Scientist: The target is a bacterial OmpH-like outer membrane protein: MKLNVVLAVSLLTAGLAMYAGNATAQMEKTKERIGVYDSRAIAVAFVGSESFSKWMSDLMVKLEKAKAAGDHERVAELQREGTERQRLMHKQGFSTAPVDNILEQIKDRLPAVNEKAGVDLLVSKWDNEALAKHSSAERVDVTMALIDAIHPTERQRNSAIAIQKHEPIPLEKADKIKD

The starting minibinder is: SRKKTPEETAKEVGDLQMILIDLGPIFLGYGVAVLRDRGYTKEQLLAGLKEALKEYDFTPEELANARRMRRIIEKL

Predicted starting complex, target first:
Amino acid sequence: MKLNVVLAVSLLTAGLAMYAGNATAQMEKTKERIGVYDSRAIAVAFVGSESFSKWMSDLMVKLEKAKAAGDHERVAELQREGTERQRLMHKQGFSTAPVDNILEQIKDRLPAVNEKAGVDLLVSKWDNEALAKHSSAERVDVTMALIDAIHPTERQRNSAIAIQKHEPIPLEKADKIKD
Amino acid sequence: SRKKTPEETAKEVGDLQMILIDLGPIFLGYGVAVLRDRGYTKEQLLAGLKEALKEYDFTPEELANARRMRRIIEKL
Repeated sequence: MKLNVVLAVSLLTAGLAMYAGNATAQMEKTKERIGVYDSRAIAVAFVGSESFSKWMSDLMVKLEKAKAAGDHERVAELQREGTERQRLMHKQGFSTAPVDNILEQIKDRLPAVNEKAGVDLLVSKWDNEALAKHSSAERVDVTMALIDAIHPTERQRNSAIAIQKHEPIPLEKADKIKD
Repeated sequence: SRKKTPEETAKEVGDLQMILIDLGPIFLGYGVAVLRDRGYTKEQLLAGLKEALKEYDFTPEELANARRMRRIIEKL
């Protein structure tokens, strides 16, 4: 419920009570609404963010400290972490790999995105299994809202818009492309 | 179903290349490989980068990335 704001509530809230109000076309949530986003645009917006730059810088600092300490096992561990993260970012930006790790970085802003869009769930437009589970739901495009929640520069925001005009490479193929 | 002109292709490729430059140096090699995989030739990749240099205002860091990308393409 929402209340309340009751039908003419804005005029009557000098009054009160959050229990009265609408006895009629109460909109029980008769149809689920889900937020759908293009994960590639999210990745493009995030990669040039201060959060991503700090994330990579922290990894480099840890690597330098491990090298200076002669801690070869830690160096190898950190190198694997860096390689895995880079491959993930490649698949997120150019293909359809999930961006849940990125959404976690802005998790404190997600309630506002969901509230403004009127959705309870965020689903990648490329996640056919999740979309099929909610096949009767109204789909609300939340791509731009999520991009803006990342706080990208204007150039990166424009790049995130631009990537949506292109087709993703299939995920299996993205794993095989070597630089 | 009209085929794109070389100029239209160069602009399309250049827009993609600018995204790669904004992503930063860890993506330049992989991004060029992705564009090759989509079928763009070395000549189209060079034309695209030339178009991007005309169209966009580059910071010094972005220019350095663009020069690095050019070197990657030239070795194809």

Every structure and outcome here is a computed prediction, not a measurement.

Does mutating the binder's tyrosine 30 to phenylalanine and aspartate 37 to glutamate impair binding?

Colleague: Yes, predicted binding is severely impaired. Tyr30 rests against the target's His90, Phe94, Ile177 and Asp179 and hydrogen-bonds to its Ala174 backbone, while Asp37 forms a salt bridge with target Lys173. The candidate cannot be placed reliably, and neither mutation can be blamed alone.

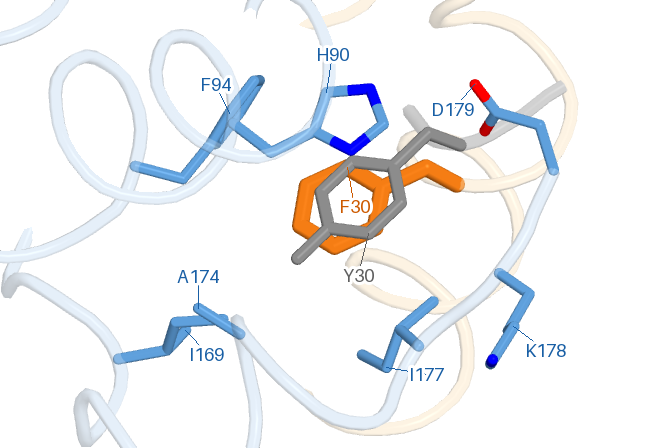
Tyrosine 30 to phenylalanine near target His90, Phe94 and Ala174, with the old side chain gray, the new orange and the target's residues blue. The close-ups each come from a single predicted structure, whose polar contacts are dashed; the text counts only contacts that most of the models share.

Scientist: Gain, loss or no change from leucine 23 to phenylalanine?

Colleague: A predicted loss. Leu23, on the binder's first helix, touches target Val47 and Phe94. The ring keeps Phe94 but trades Val47 for Val44, so leucine's shape may fit better.

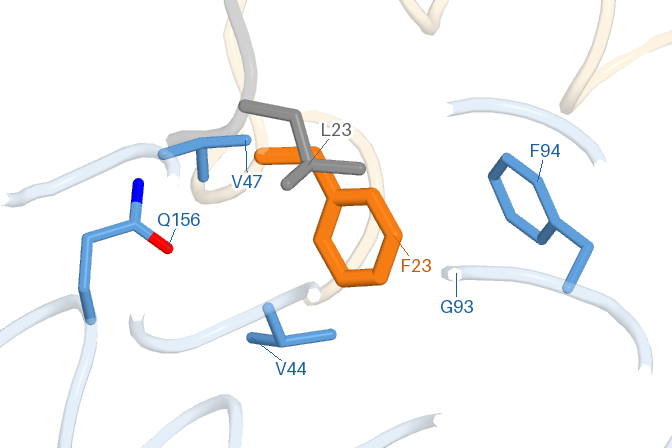
Leucine 23 to phenylalanine near target Val44, Val47 and Phe94.

Scientist: Quick check on aspartate 22 to threonine with tyrosine 30 to glutamine: gain, loss or wash?

Colleague: A large predicted loss, with no dependable binding arrangement. Asp22 pairs with target Arg155 and hydrogen-bonds to Ser159. Its charge and the Tyr30 ring disappear together, and either could matter.

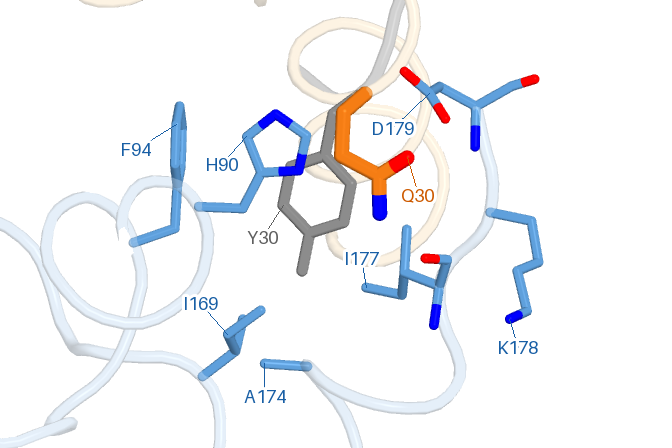
Tyrosine 30 to glutamine, overlaid on the earlier pose, near target His90 and Phe94.

Scientist: Would isoleucine 19 to glutamate make binding worse or better?

Colleague: Far worse, as modelled. Ile19 nestles against the target's Val44, Ser159, Ala162 and Ile163. The candidate finds no convincing position, probably because burying a charge in that largely nonpolar patch is costly.

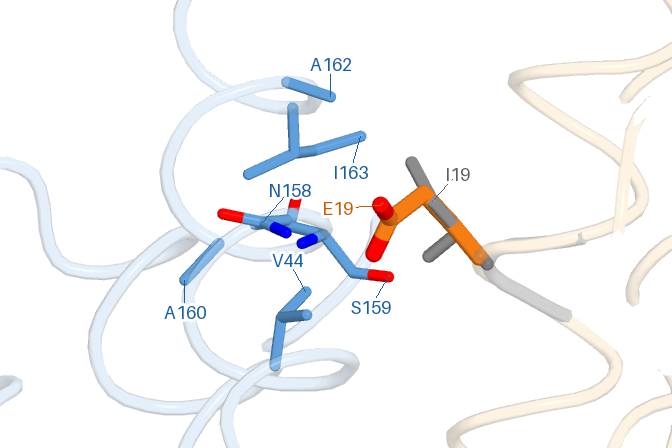
Isoleucine 19 to glutamate, overlaid on the earlier pose, near target Val44, Ala162 and Ile163.

Scientist: Does the candidate with leucine 23 to tyrosine and alanine 33 to glycine bind more poorly than the incumbent?

Colleague: Yes, far more poorly by prediction, and its placement is uncertain. Tyrosine brings bulk and a hydroxyl to where leucine meets target Val47 and Phe94. Ala33 only grazes the target, but glycine could loosen the binder's second helix.

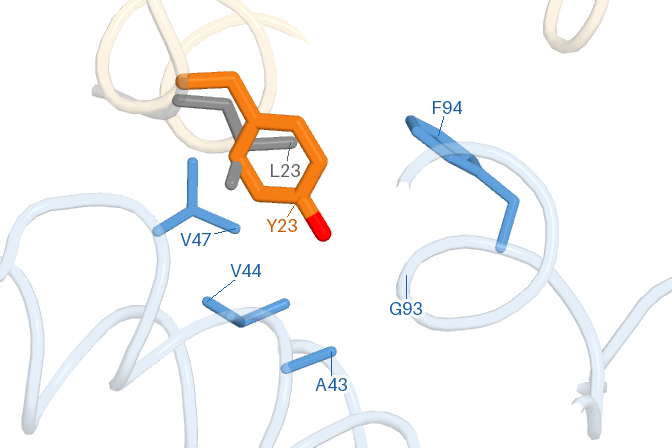
Leucine 23 to tyrosine, overlaid on the earlier pose, near target Val47 and Phe94.

Scientist: What would you expect from aspartate 22 to arginine with tyrosine 30 to glutamate?

Colleague: Much weaker predicted binding. No trustworthy complex emerges. Arginine may repel target Arg155, while glutamate replaces a well-packed ring with negative charge near target Asp179.

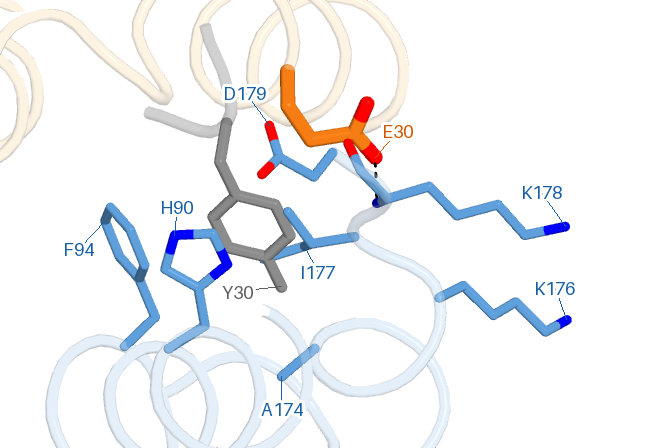
Tyrosine 30 to glutamate near target Phe94, Ile177 and Asp179.

Scientist: Does leucine 16 to phenylalanine with leucine 20 to alanine impair binding?

Colleague: No, predicted binding improves, and both mutations carry forward. Leu16 touches target His166, whereas Phe16 also reaches Phe94. The binder's Ala20 barely meets Phe94, which Leu20 leaned on, and its Val34 loses that contact. The new ring may use room the smaller alanine frees, though their effects aren't separated.

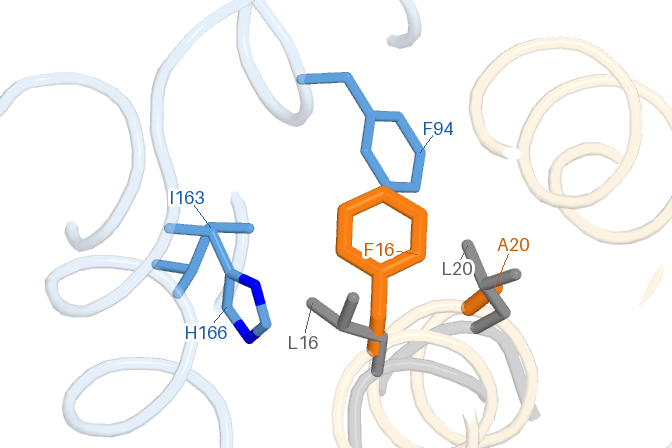
Leucine 16 to phenylalanine and leucine 20 to alanine near target Phe94, Ile163 and His166.

Scientist: Gain, loss or no change from tyrosine 30 to glutamine alone?

Colleague: A large computed loss against the new incumbent, with no reliable docking. Glutamine presumably cannot replace the broad surface that tyrosine lays against target His90, Phe94, Ile169, Ile177 and Asp179.

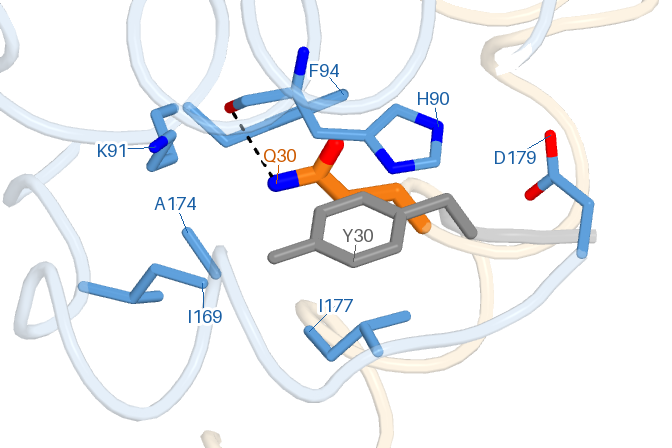
Tyrosine 30 to glutamine near target His90, Phe94 and Ile169.

Scientist: Quick check on alanine 33 to isoleucine: gain, loss or wash?

Colleague: A predicted loss. Isoleucine presses against target Ile177 and Asp179, which alanine only brushes, but the binder's Asp37 loses its contact with Ile177. The added bulk may crowd out its neighbour one helical turn away.

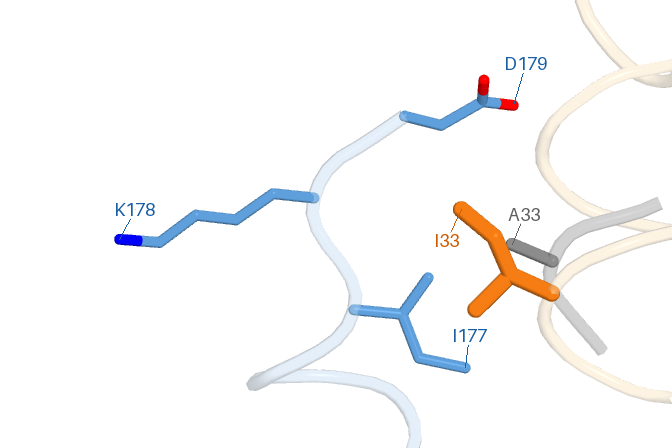
Alanine 33 to isoleucine near target Ile177, Lys178 and Asp179.

Scientist: Would isoleucine 26 to serine make binding worse or better?

Colleague: Better, as modelled, so Ser26 joins the incumbent. Both residues touch target Gln86 and make a backbone hydrogen bond to His90, and with serine the backbone also bonds to Gln86. A small polar residue may suit these polar neighbours.

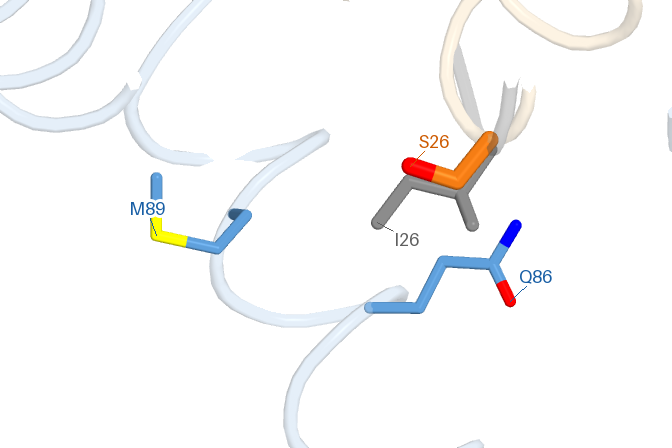
Isoleucine 26 to serine near target Gln86 and Met89.

Scientist: Is binding poorer than the incumbent's with phenylalanine 16 to methionine and arginine 38 to methionine?

Colleague: Yes, far poorer in the prediction. Met16 keeps target His166 but loses Phe94, and Met38 gives up arginine's hydrogen bond to the target's Glu167 backbone. Binder Phe27 also leaves target Val47. New contacts from the binder's Met18 and Val34 apparently don't compensate.

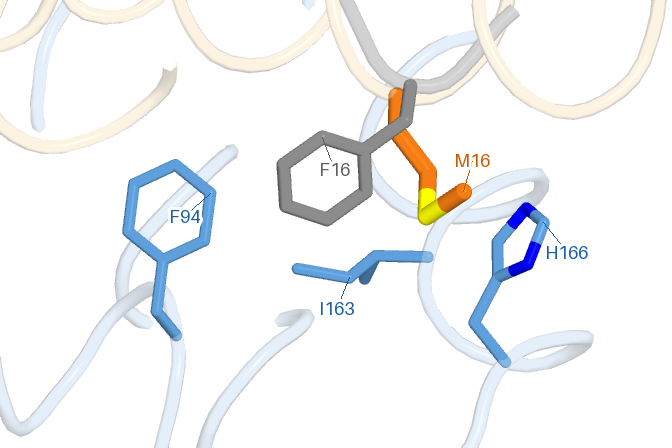
Phenylalanine 16 to methionine near target Phe94 and His166.

Scientist: What would you expect phenylalanine 27 to lysine to do, if anything?

Colleague: I expect it to weaken binding greatly. Phe27 lies against target Val47, Met89, His90 and Phe94, while lysine keeps only Met89 and His90. Binder Ser26 also loses its packing against target Gln86 and its bond to His90. A flexible, charged chain seems a poor filler for this hydrophobic space.

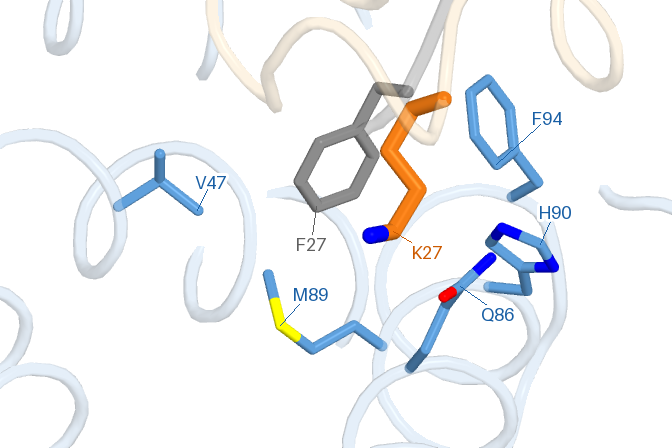
Phenylalanine 27 to lysine near target Val47, Met89, His90 and Phe94.

Scientist: Does isoleucine 19 to histidine with tyrosine 30 to asparagine impair binding?

Colleague: Yes, predicted binding falls sharply, leaving no credible pose. Ile19 meets target Ala162 and Ile163, and Tyr30 meets Phe94, Ile169 and Ile177. Both replacements are more polar, and either could spoil that packing.

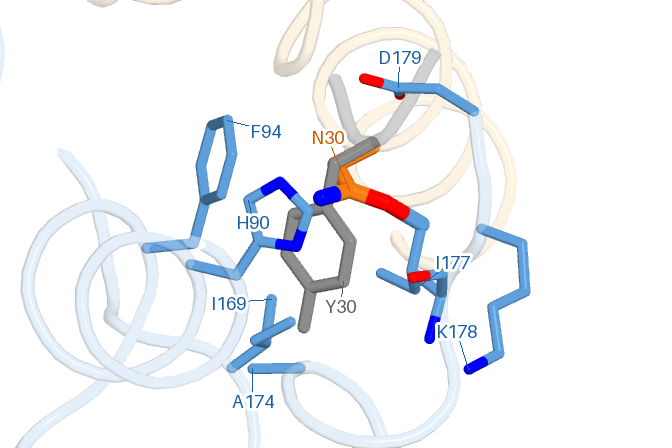
Tyrosine 30 to asparagine near target Phe94, Ile169 and Ile177.

Scientist: Gain, loss or no change from isoleucine 19 to valine with aspartate 57 to glycine?

Colleague: A computed loss. Valine keeps target Ser159 and picks up Val44 but no longer reaches Ala162 or Ile163. Binder Phe27 loses target Val47, while binder Val34 gains Ile177. Gly57, in a binder loop, retains the backbone hydrogen bond to target Arg155. The shorter valine is a plausible cause, but glycine may contribute.

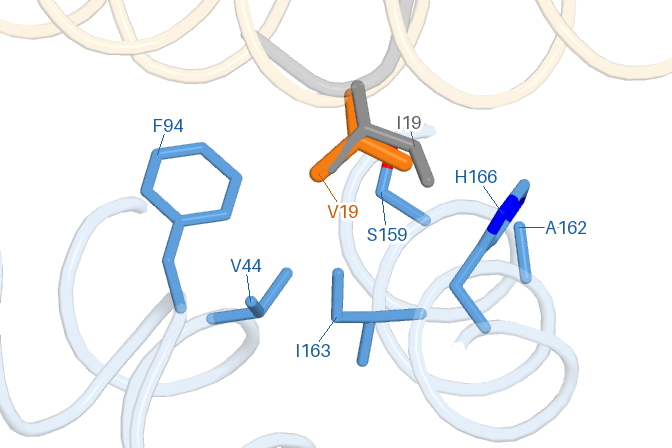
Isoleucine 19 to valine near target Val44, Ser159, Ala162 and Ile163.

Scientist: Quick check on tyrosine 30 to glutamine, now alongside Ser26: gain, loss or wash?

Colleague: A large predicted loss. This time glutamine settles against target His90, Phe94 and Ile177 and keeps the hydrogen bond to Ala174, but misses Ile169 and Asp179. The binder's Phe27 and Asp37 lose packing too, although Ser26 gains a hydrogen bond to target Gln86. Hydrogen bonding seems no substitute for the ring.

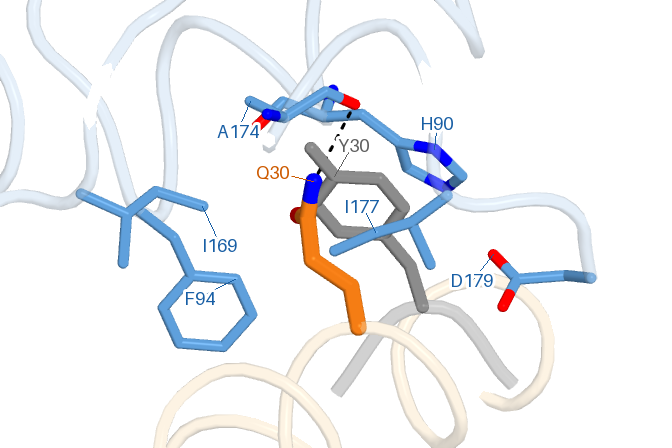
Tyrosine 30 to glutamine near target Ile169, Ala174 and Asp179.

Scientist: Would aspartate 37 to isoleucine with glutamate 62 to glutamine make binding worse or better?

Colleague: Far better, as modelled, and both carry forward. Ile37 gives up the salt bridge to target Lys173 but still touches it and Ile177, and adds Ile169. Gln62, on the fourth helix, loses glutamate's salt bridge to target Arg155, and binder Asp57 loses its backbone bond there. Meanwhile the binder's Phe16, Ala33 and Val34 gain contact with target Ile163, Ile177 and Phe94, respectively. Better hydrophobic packing probably outweighs the lost charge pairs, though neither mutation is isolated.

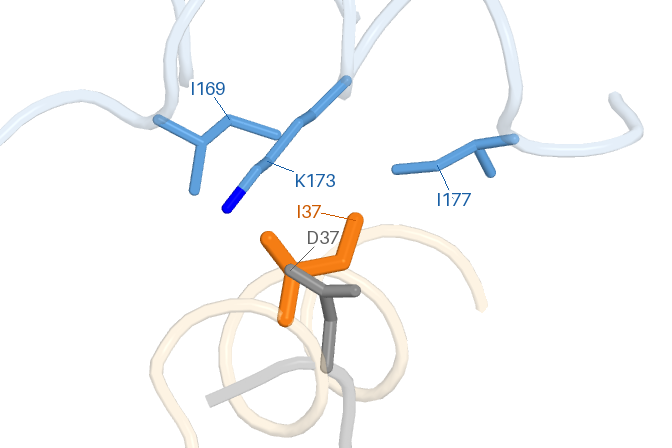
Aspartate 37 to isoleucine near target Ile169, Lys173 and Ile177.

Scientist: Is binding poorer than the incumbent's with aspartate 22 to arginine alone?

Colleague: Yes, far poorer by prediction. Asp22 lies against target Arg155 and hydrogen-bonds to Ser159. Arginine loses that bond and puts positive charge beside Arg155. Repulsion likely outweighs its new backbone bond to target Gln156 and binder Ile19's regained contact with Ser159.

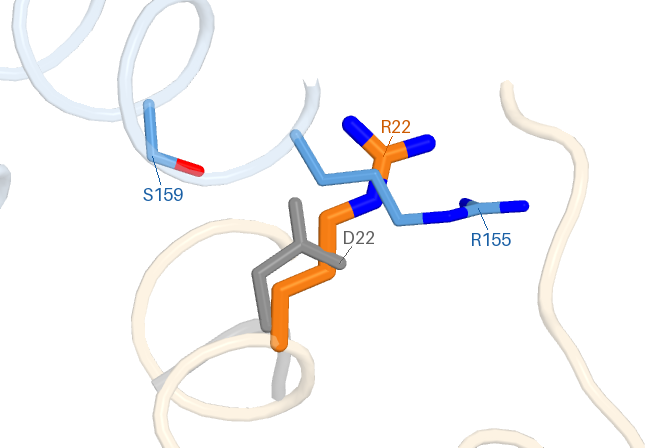
Aspartate 22 to arginine near target Arg155 and Ser159.

Scientist: Which design is best overall?

Colleague: The one carrying Phe16, Ala20, Ser26, Ile37 and Gln62. It is predicted to bind far better than the start, with a confidently modelled interface.

Its sequence is: SRKKTPEETAKEVGDFQMIAIDLGPSFLGYGVAVLRIRGYTKEQLLAGLKEALKEYDFTPEQLANARRMRRIIEKL

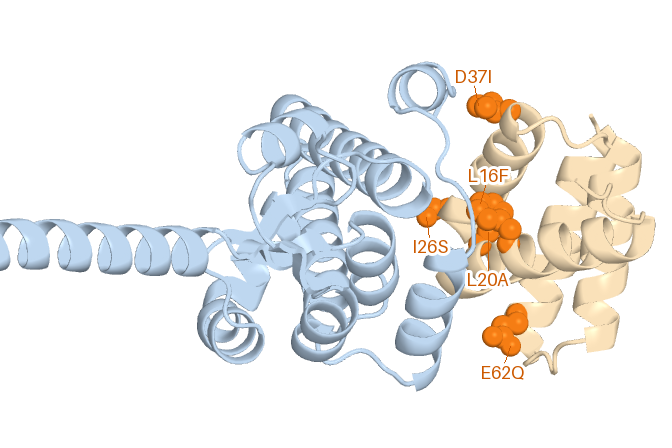
The final complex, with the target pale blue, the binder pale orange and side chains that differ from the start as orange spheres.

Scientist: So what does this target want from a binder?

Colleague: The predictions favor a hydrophobic face, formed by the binder's first two helices, around target Phe94. That means aromatic rings at binder positions 16, 27 and 30, with tyrosine at 30, and leucine at 23. Isoleucine suits position 19, against target Ala162 and Ile163, and position 37, against Ile169 and Ile177. They also favor aspartate at 22, beside target Arg155, and small residues at 26 and 33. Support for Phe16 and Ile37 comes only from paired mutations.

They disfavor charge at 19 or 27, arginine at 22, a ring at 23, bulk at 33 and a smaller polar residue at 30. Salt bridges from positions 37 and 62 appear expendable when nonpolar packing improves.